Engineer: The target is protein GrpE from Bacteroidota, with this sequence: MKDQDKEMELNEETIEIPVENENNPNDAEGQEDLAGAEFAVEEQLARLQRDYAELQDKYIRHIAEFDNFKRRTLKERLDLMNMAARDTIQALLPALDDFDRVKAAGELPNSPEPFGEGIKLVYHKLYHILAAQGLEPMESNGQPFDTEIHEAITEIPAPTEDLKGKIIDTLEKGYKLKDKMIRYAKVVVGK

The starting minibinder is: SSSMSKKDRKEIAENNIRLLLQLFRALKKAFKELDDDDKEGKKFIKKFMKAIVRQMKKNLEALE

Computed backbone of the complex, before any changes:
């Protein structure tokens, strides 16, 4: 009754006690066997804790590697899409050059063929649509010549001393698309 | 270009065609609204339309 009541109270759990009732008189050995079993359990727990920490570290590293790959891939795709219209817009620039040339000629004070109001609105609308794609024309006349953004086609004697080394005329307008040069201005430089 | 997939090139071509259609629609409207005697204006609209059609054909080939 005593032993059964103790076991019943200990069933939670209950593996713990019956074994020692069979114990031989060498309880010192049994207690060291029990102490050895406790050390073995504690060693298993420590090993599991290290394994868990290693798995957690691997998991965190895999998440970081995946996130880095995703970010790099997205950036590369966004860069390509931002420049996606480059070749197409660049192919339209000669038609814009013709517009610019005729507009400039028609806006001169004594032009025999003035640039009409209707076509001016079309001109502005076309540039507005292209500007929404990131197209920006460059103004070059009167600026100092800069080999990083201009291409000198020829040099002529400067009309005035203050135009030496500066752009006298722009033969082909330069353009940027989303802050990147897509065509250098072709210019005449004063000497 | 060597890192760009076939799917990405098709998406780029579709975006280019969308832009070209927007430009063409604006020019088509402008052509109908210009005075009949504005021959220089109509000439430049036609020239720009031809450039757009050429670019549309080029981008459509990328969708094949």
């Amino acid at each position: 009754m005593k032993d059964q009541d103790k076991e019943m109270e200990l069933n939670e759990e209950t593996i713990e006690i019956p074994v020692e009732n069979e114990n031989n008189p060498n309880d010192a050995e049994g207690q060291e066997d029990l102490a050895g079993a406790e050390f073995a359990v504690e060693e298993q727990l420590a090993r599991l804790q290290r394994d868990y920490a290693e798995l957690q570290d691997k998991y965190i590293r895999h998440i970081a590697e995946f996130d880095n790959f995703k970010r790099r891939t997205l950036k590369e795709r966004l860069d390509l899409m931002n420049m996606a219209a480059r070749d197409t817009i660049q192919a339209l620039l000669p038609a814009l050059d013709d517009f610019d040339r005729v507009k400039a000629a028609g806006e001169l004070p004594n032009s025999p063929e003035p640039f009409g109001e209707g076509i001016k609105l079309v001109y502005h609308k076309l540039y507005h649509i292209l500007a929404a794609q990131g197209l920006e024309p460059m103004e070059s006349n009167g600026q100092p010549f800069d080999t990083e953004i201009h291409e000198a086609i020829t040099e002529i004697p400067a009309p005035t001393e203050d135009l030496k080394g500066k752009i006298i005329d722009t033969l082909e307008k330069g353009y940027k698309l989303k802050d990147k040069m897509i065509r250098y201005a072709k210019v005449v430089v004063g000497k | 270009s060597s890192s760009m997939s076939k799917k990405d090139r098709k998406e780029i071509a579709e975006n280019n065609i969308r832009l070209l259609l927007q430009l063409f629609r604006a020019l088509k409207k402008a052509f109908k609204e210009l005075d009949d005697d504005d021959k220089e204006g109509k000439k430049f609209i036609k020239k720009f339309m031809k450039a757009i059609v050429r670019q549309m054909k080029k981008n459509l080939e990328a969708l094949e």

Analyst: All the structures and binding effects we discuss are computational predictions, not measurements.

Engineer: The binder's Met4, in its opening loop, rests against the target's Leu80. Is M4L predicted to improve binding?

Analyst: No, it's roughly neutral. Leucine keeps the Leu80 contact, so either hydrophobic side chain seems to serve. The starting design remains the parent.

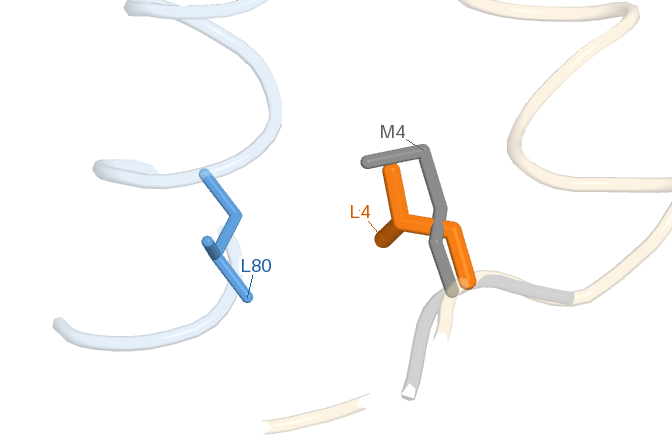
M4L beside the target's Leu80, with the old side chain gray, the new one orange and target residues blue. The close-ups each come from a single predicted structure, whose polar contacts are dashed; only those that persist from model to model count as bonds in the text.

Engineer: Lys39, in binder helix 2, has no lasting contact with the target. Does K39R give better predicted affinity than the parent has?

Analyst: No, about equal. Arginine forms a salt bridge with the target's Glu113, but pairing with a loop residue may be worth little when water competes. Lysine stays.

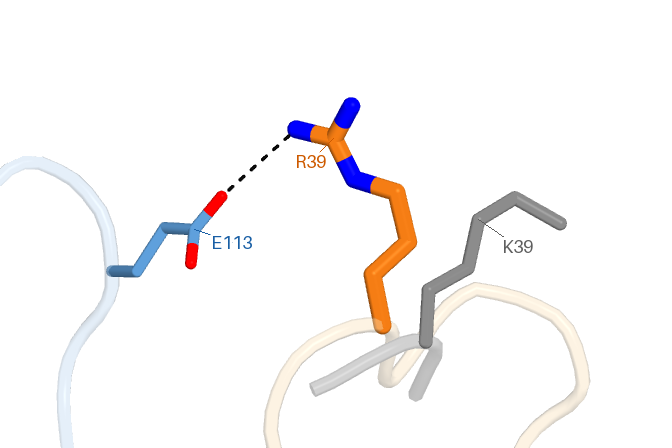
K39R with the target's Glu113.

Engineer: Phe44, in binder helix 2, lies against the target's Asp98, Phe99 and Val102. How would F44V change the modelled interaction?

Analyst: It would strengthen it. Valine reaches the same residues, and the binder's Glu40 no longer sits close to the like-charged Glu113 of the target. The binder's Gln55 also gains contact with the target's Thr88. Perhaps the smaller side chain lets the helix settle more comfortably. This variant becomes the parent.

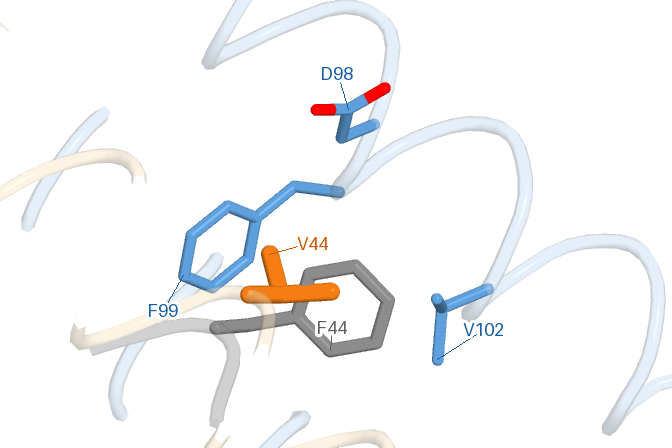
F44V with the target's Asp98, Phe99 and Val102.

Engineer: Lys47, a turn further along, makes a salt bridge with the target's Asp98. Does K47E improve predicted binding?

Analyst: No, it's about neutral. Glutamate has no persistent target contact, so the lost bridge apparently contributes little. The parent keeps lysine.

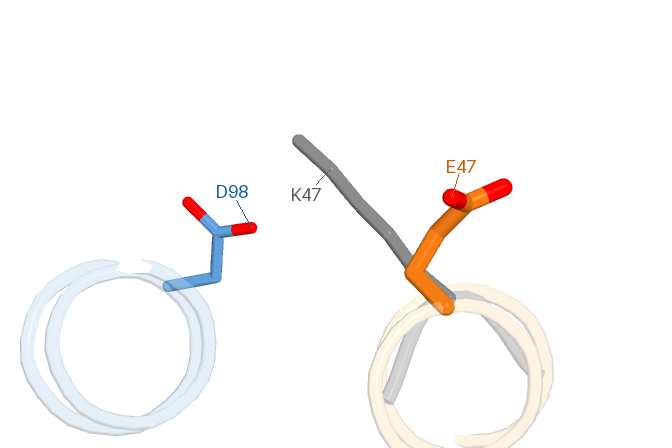
K47E with the target's Asp98.

Engineer: Ala51, in binder helix 2, only grazes the target's Leu92. Should we expect better affinity from A51F?

Analyst: No, poorer affinity. The ring contacts the target's Ala91 and Leu92, and the binder's Leu20 reaches Leu92 too, but its Gln55 loses the target's Thr88. The space may be too tight for a ring without disturbing its neighbours. Alanine stays.

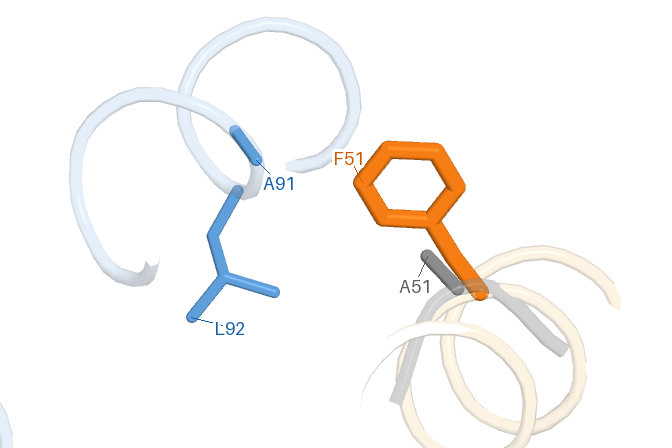
A51F with the target's Ala91 and Leu92.

Engineer: The binder's Gln55, on that same helix, touches the target's Thr88 and Ala91. What would Q55R do to the predicted interaction?

Analyst: It likely wouldn't change it. Arginine keeps Ala91 and loses Thr88, while the binder's Leu23 picks up the target's Leu126. No salt bridge appears to reward the new charge, and we keep glutamine.

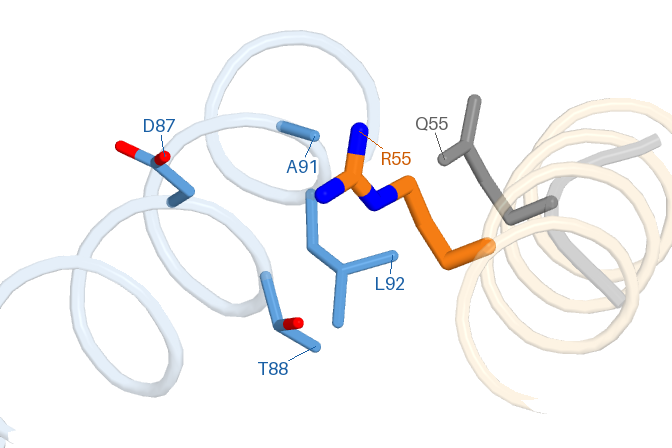
Q55R with the target's Asp87, Thr88, Ala91 and Leu92.

Engineer: Back to the binder's Lys47 and its bridge to the target's Asp98. Does K47L improve binding in the model?

Analyst: No, it's roughly neutral, so it isn't kept. Leucine just brushes Asp98, and the binder's Ala26 loses the target's Lys125. Positive, negative and hydrophobic side chains all fare alike at position 47, suggesting it is peripheral.

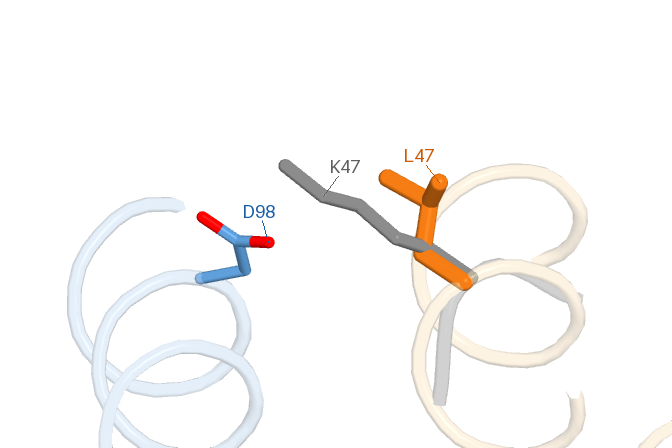
K47L with the target's Asp98.

Engineer: Asn16, in binder helix 1, hydrogen-bonds to the target's Thr88. Is N16Y predicted to have better affinity than the parent?

Analyst: No, poorer. Tyrosine hydrogen-bonds to the backbone of the target's Ala85 and contacts Ala85, Thr88 and Ile89. However, the Thr88 hydrogen bond goes, the binder shifts, and its Leu19 loses Ile89. The ring probably fits only by displacing the helix. Asparagine stays.

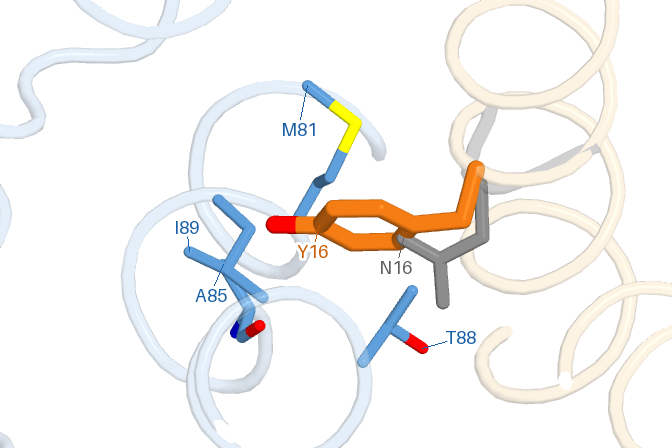
N16Y with the target's Met81, Ala85, Thr88 and Ile89, the old binder overlaid on the new pose.

Engineer: Asp8, early in binder helix 1, forms a salt bridge with the target's Arg77. How would D8Y alter the computed interaction?

Analyst: Probably hardly at all. Tyrosine trades the bridge for contact with the target's Arg77 and Leu80, and the binder's Asn16 gains a hydrogen bond to the backbone of the target's Ala84. The charge pair looks dispensable, but the parent stands.

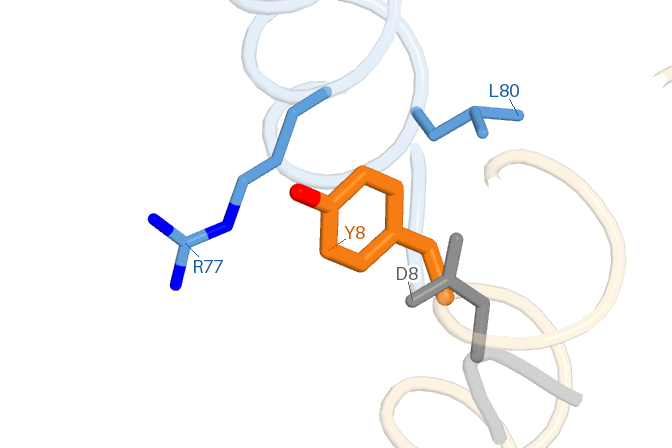
D8Y with the target's Arg77 and Leu80.

Engineer: Leu34, in the loop between the binder's helices, sits against the target's Gly118 and Ile119. Is L34F expected to improve binding?

Analyst: No, it's close to neutral. Phenylalanine meets the same residues, so its extra bulk seems to find nothing more to cover. Leucine remains.

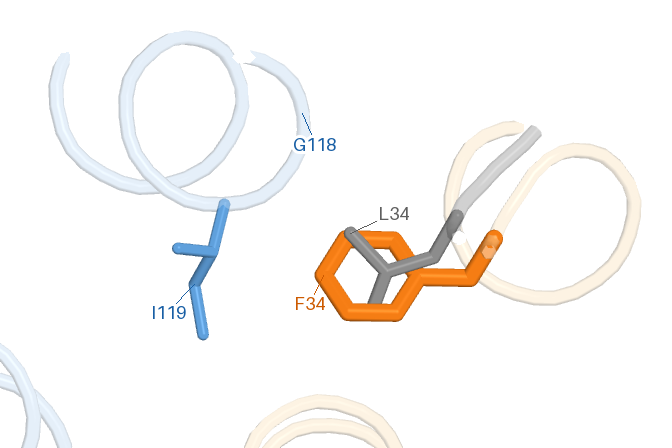
L34F with the target's Gly118 and Ile119.

Engineer: Take the binder's Asp8 again, paired with the target's Arg77. Does D8G give better predicted affinity?

Analyst: No, about equal, and it isn't adopted. Glycine makes no regular target contact, while the binder's Ile12 gains the target's Leu80. Even removing the side chain has no clear cost, so the bridge probably carries little weight.

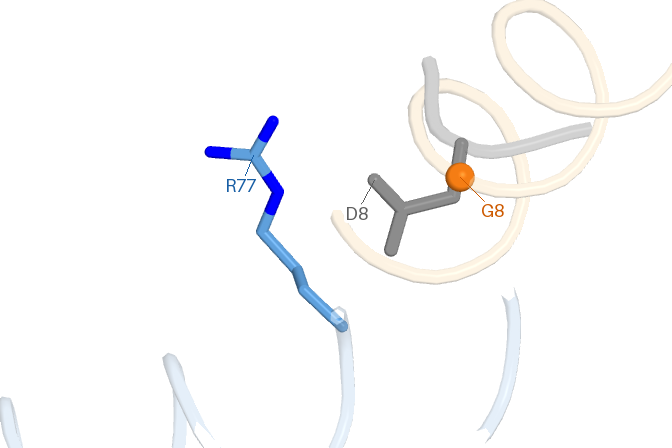
D8G with the target's Arg77.

Engineer: Lys50, in binder helix 2, has no consistent partner on the target. How would K50R affect the modelled interaction?

Analyst: It likely wouldn't. Arginine finds no partner either and preserves the charge, so the target presumably sees little difference. The parent is unchanged.

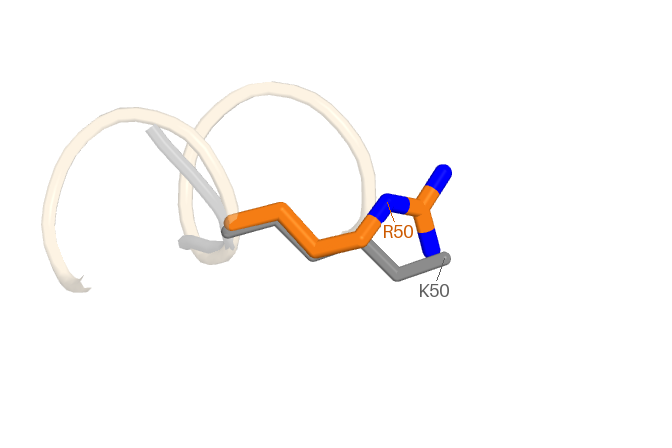
K50R, with no target residue near enough to draw.

Engineer: Leu23, in binder helix 1, nestles against the target's Ile129 and Leu130. Does L23E improve predicted binding?

Analyst: No, it makes it far worse. Glutamate lies against the target's Leu126, Ile129 and Leu130, and the binder moves. Its Val44 loses the target's Asp98, and its Glu40 again nears the target's Glu113. The likely cause is the cost of stripping water from a charge among hydrophobic side chains that cannot compensate it. Leucine stays.

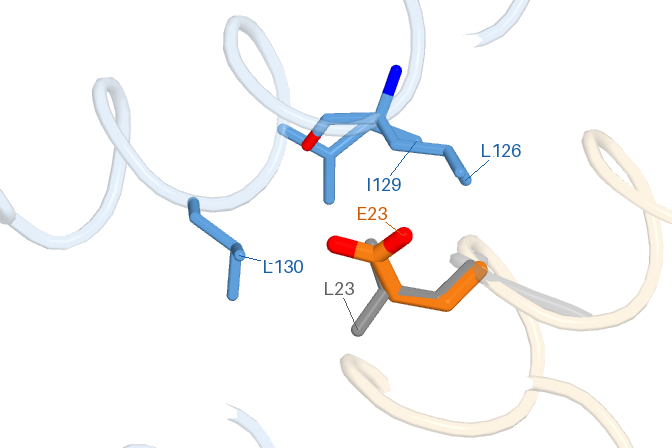
L23E with the target's Leu126, Ile129 and Leu130, the old binder overlaid on the new pose.

Engineer: Ile52, in binder helix 2, makes only faint contact with the target's Leu92. Would I52V have better computed affinity than the parent?

Analyst: No, much the same. Valine touches Leu92 just as lightly, so the missing methyl group seems unimportant. We keep isoleucine.

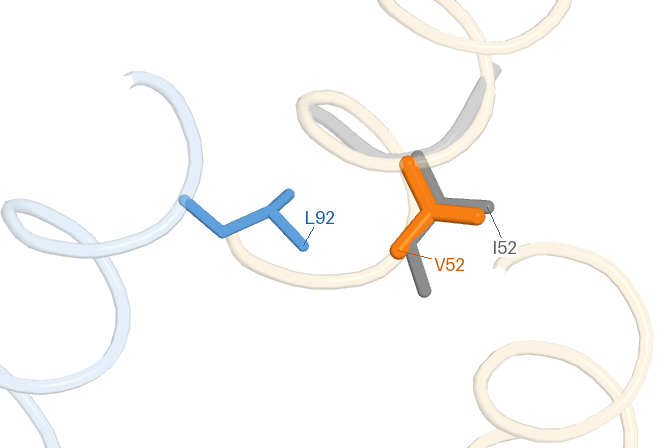
I52V with the target's Leu92.

Engineer: Ile12, in binder helix 1, contacts the target's Met81 and Ala84. How would I12M change the predicted interaction?

Analyst: It would likely leave it as strong as before. Methionine keeps those contacts and adds the target's Leu80, with a shift in the binder's position. The contacts don't explain why the longer reach brings no gain. Isoleucine stays.

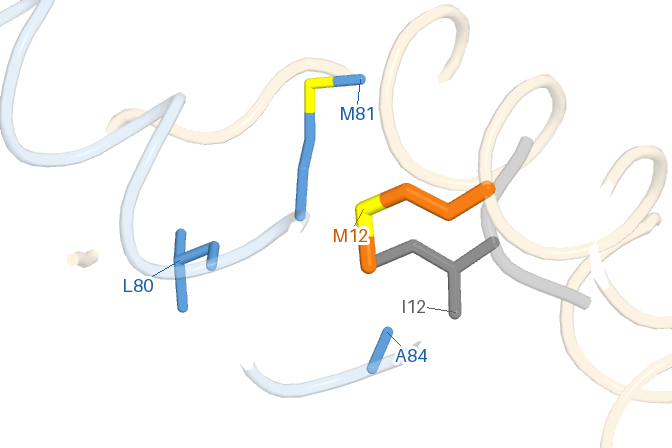
I12M with the target's Leu80, Met81 and Ala84.

Engineer: The binder's Asp8 still bridges to the target's Arg77. Does lengthening it with D8E improve modelled binding?

Analyst: No, it's roughly neutral. Glutamate keeps the bridge and also lies along Arg77, and the binder shifts. Together with tyrosine and glycine, this suggests a permissive position. Aspartate remains.

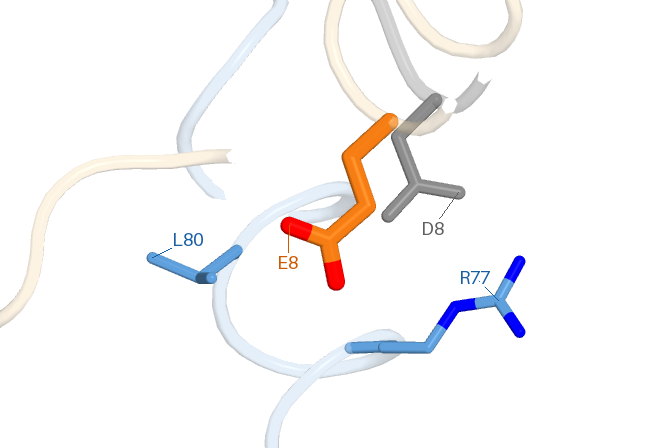
D8E with the target's Arg77 and Leu80.

Engineer: Gly41, near the start of binder helix 2, scarcely reaches the target's Ile119. Does G41Q give better predicted affinity than the parent has?

Analyst: Yes, better affinity. Glutamine contacts the target's Val102 and Ile119 and hydrogen-bonds to the backbone of its loop residues Glu113 and Pro114. The binder's backbone at Lys39, Glu40 and Gln41 also hydrogen-bonds to Glu113. Further away, the binder's Leu23 gains the target's Leu126, while its Ala26 loses the target's Lys125.

Glutamine plausibly fills a gap and secures the loop, with Glu113 accepting hydrogen bonds from the helix's exposed starting amides. Replacing glycine may also steady the helix. This change is kept.

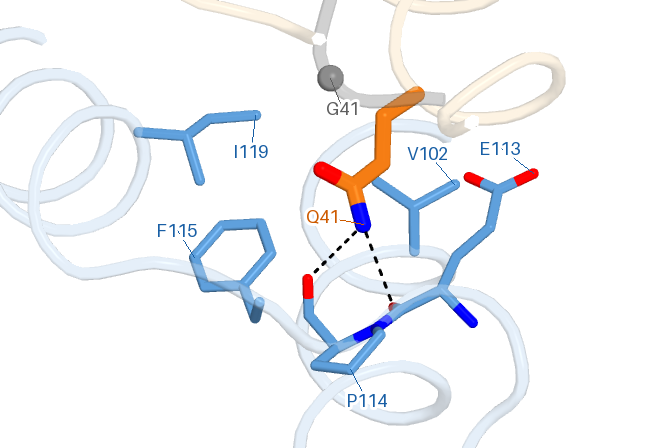
G41Q with the target's Val102, Glu113, Pro114, Phe115 and Ile119.

Engineer: Which design is best overall?

Analyst: The one carrying F44V and G41Q, which is predicted to bind far better than the start, with a confidently modelled interface. Its sequence is: SSSMSKKDRKEIAENNIRLLLQLFRALKKAFKELDDDDKEQKKVIKKFMKAIVRQMKKNLEALE

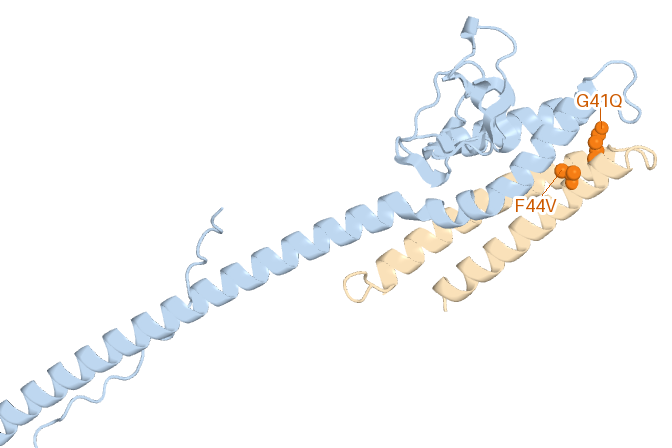
The final complex, with the target pale blue, the binder pale orange and the side chains changed from the start as orange spheres.

Engineer: What does this target want from a binder?

Analyst: The predictions favor a hydrophobic centre. The binder's Leu23 covers the target's Leu126, Ile129 and Leu130, and its Phe48 meets the target's Leu92, Ala95, Leu96, Phe99 and Leu126. The binder's Leu19, Leu27 and Ile45 extend that surface, though of these residues only Leu23 is tested by a change.

Near the target's Val102 and its Glu113 loop, they favor compact valine over phenylalanine at binder position 44, and glutamine over glycine at 41, offering both nonpolar contact and hydrogen bonds. The salt bridges from binder positions 8, 39 and 47 make little predicted difference.

They argue against large aromatics at binder positions 16 and 51, where smaller residues do better despite touching less, and most strongly against a negative charge at 23.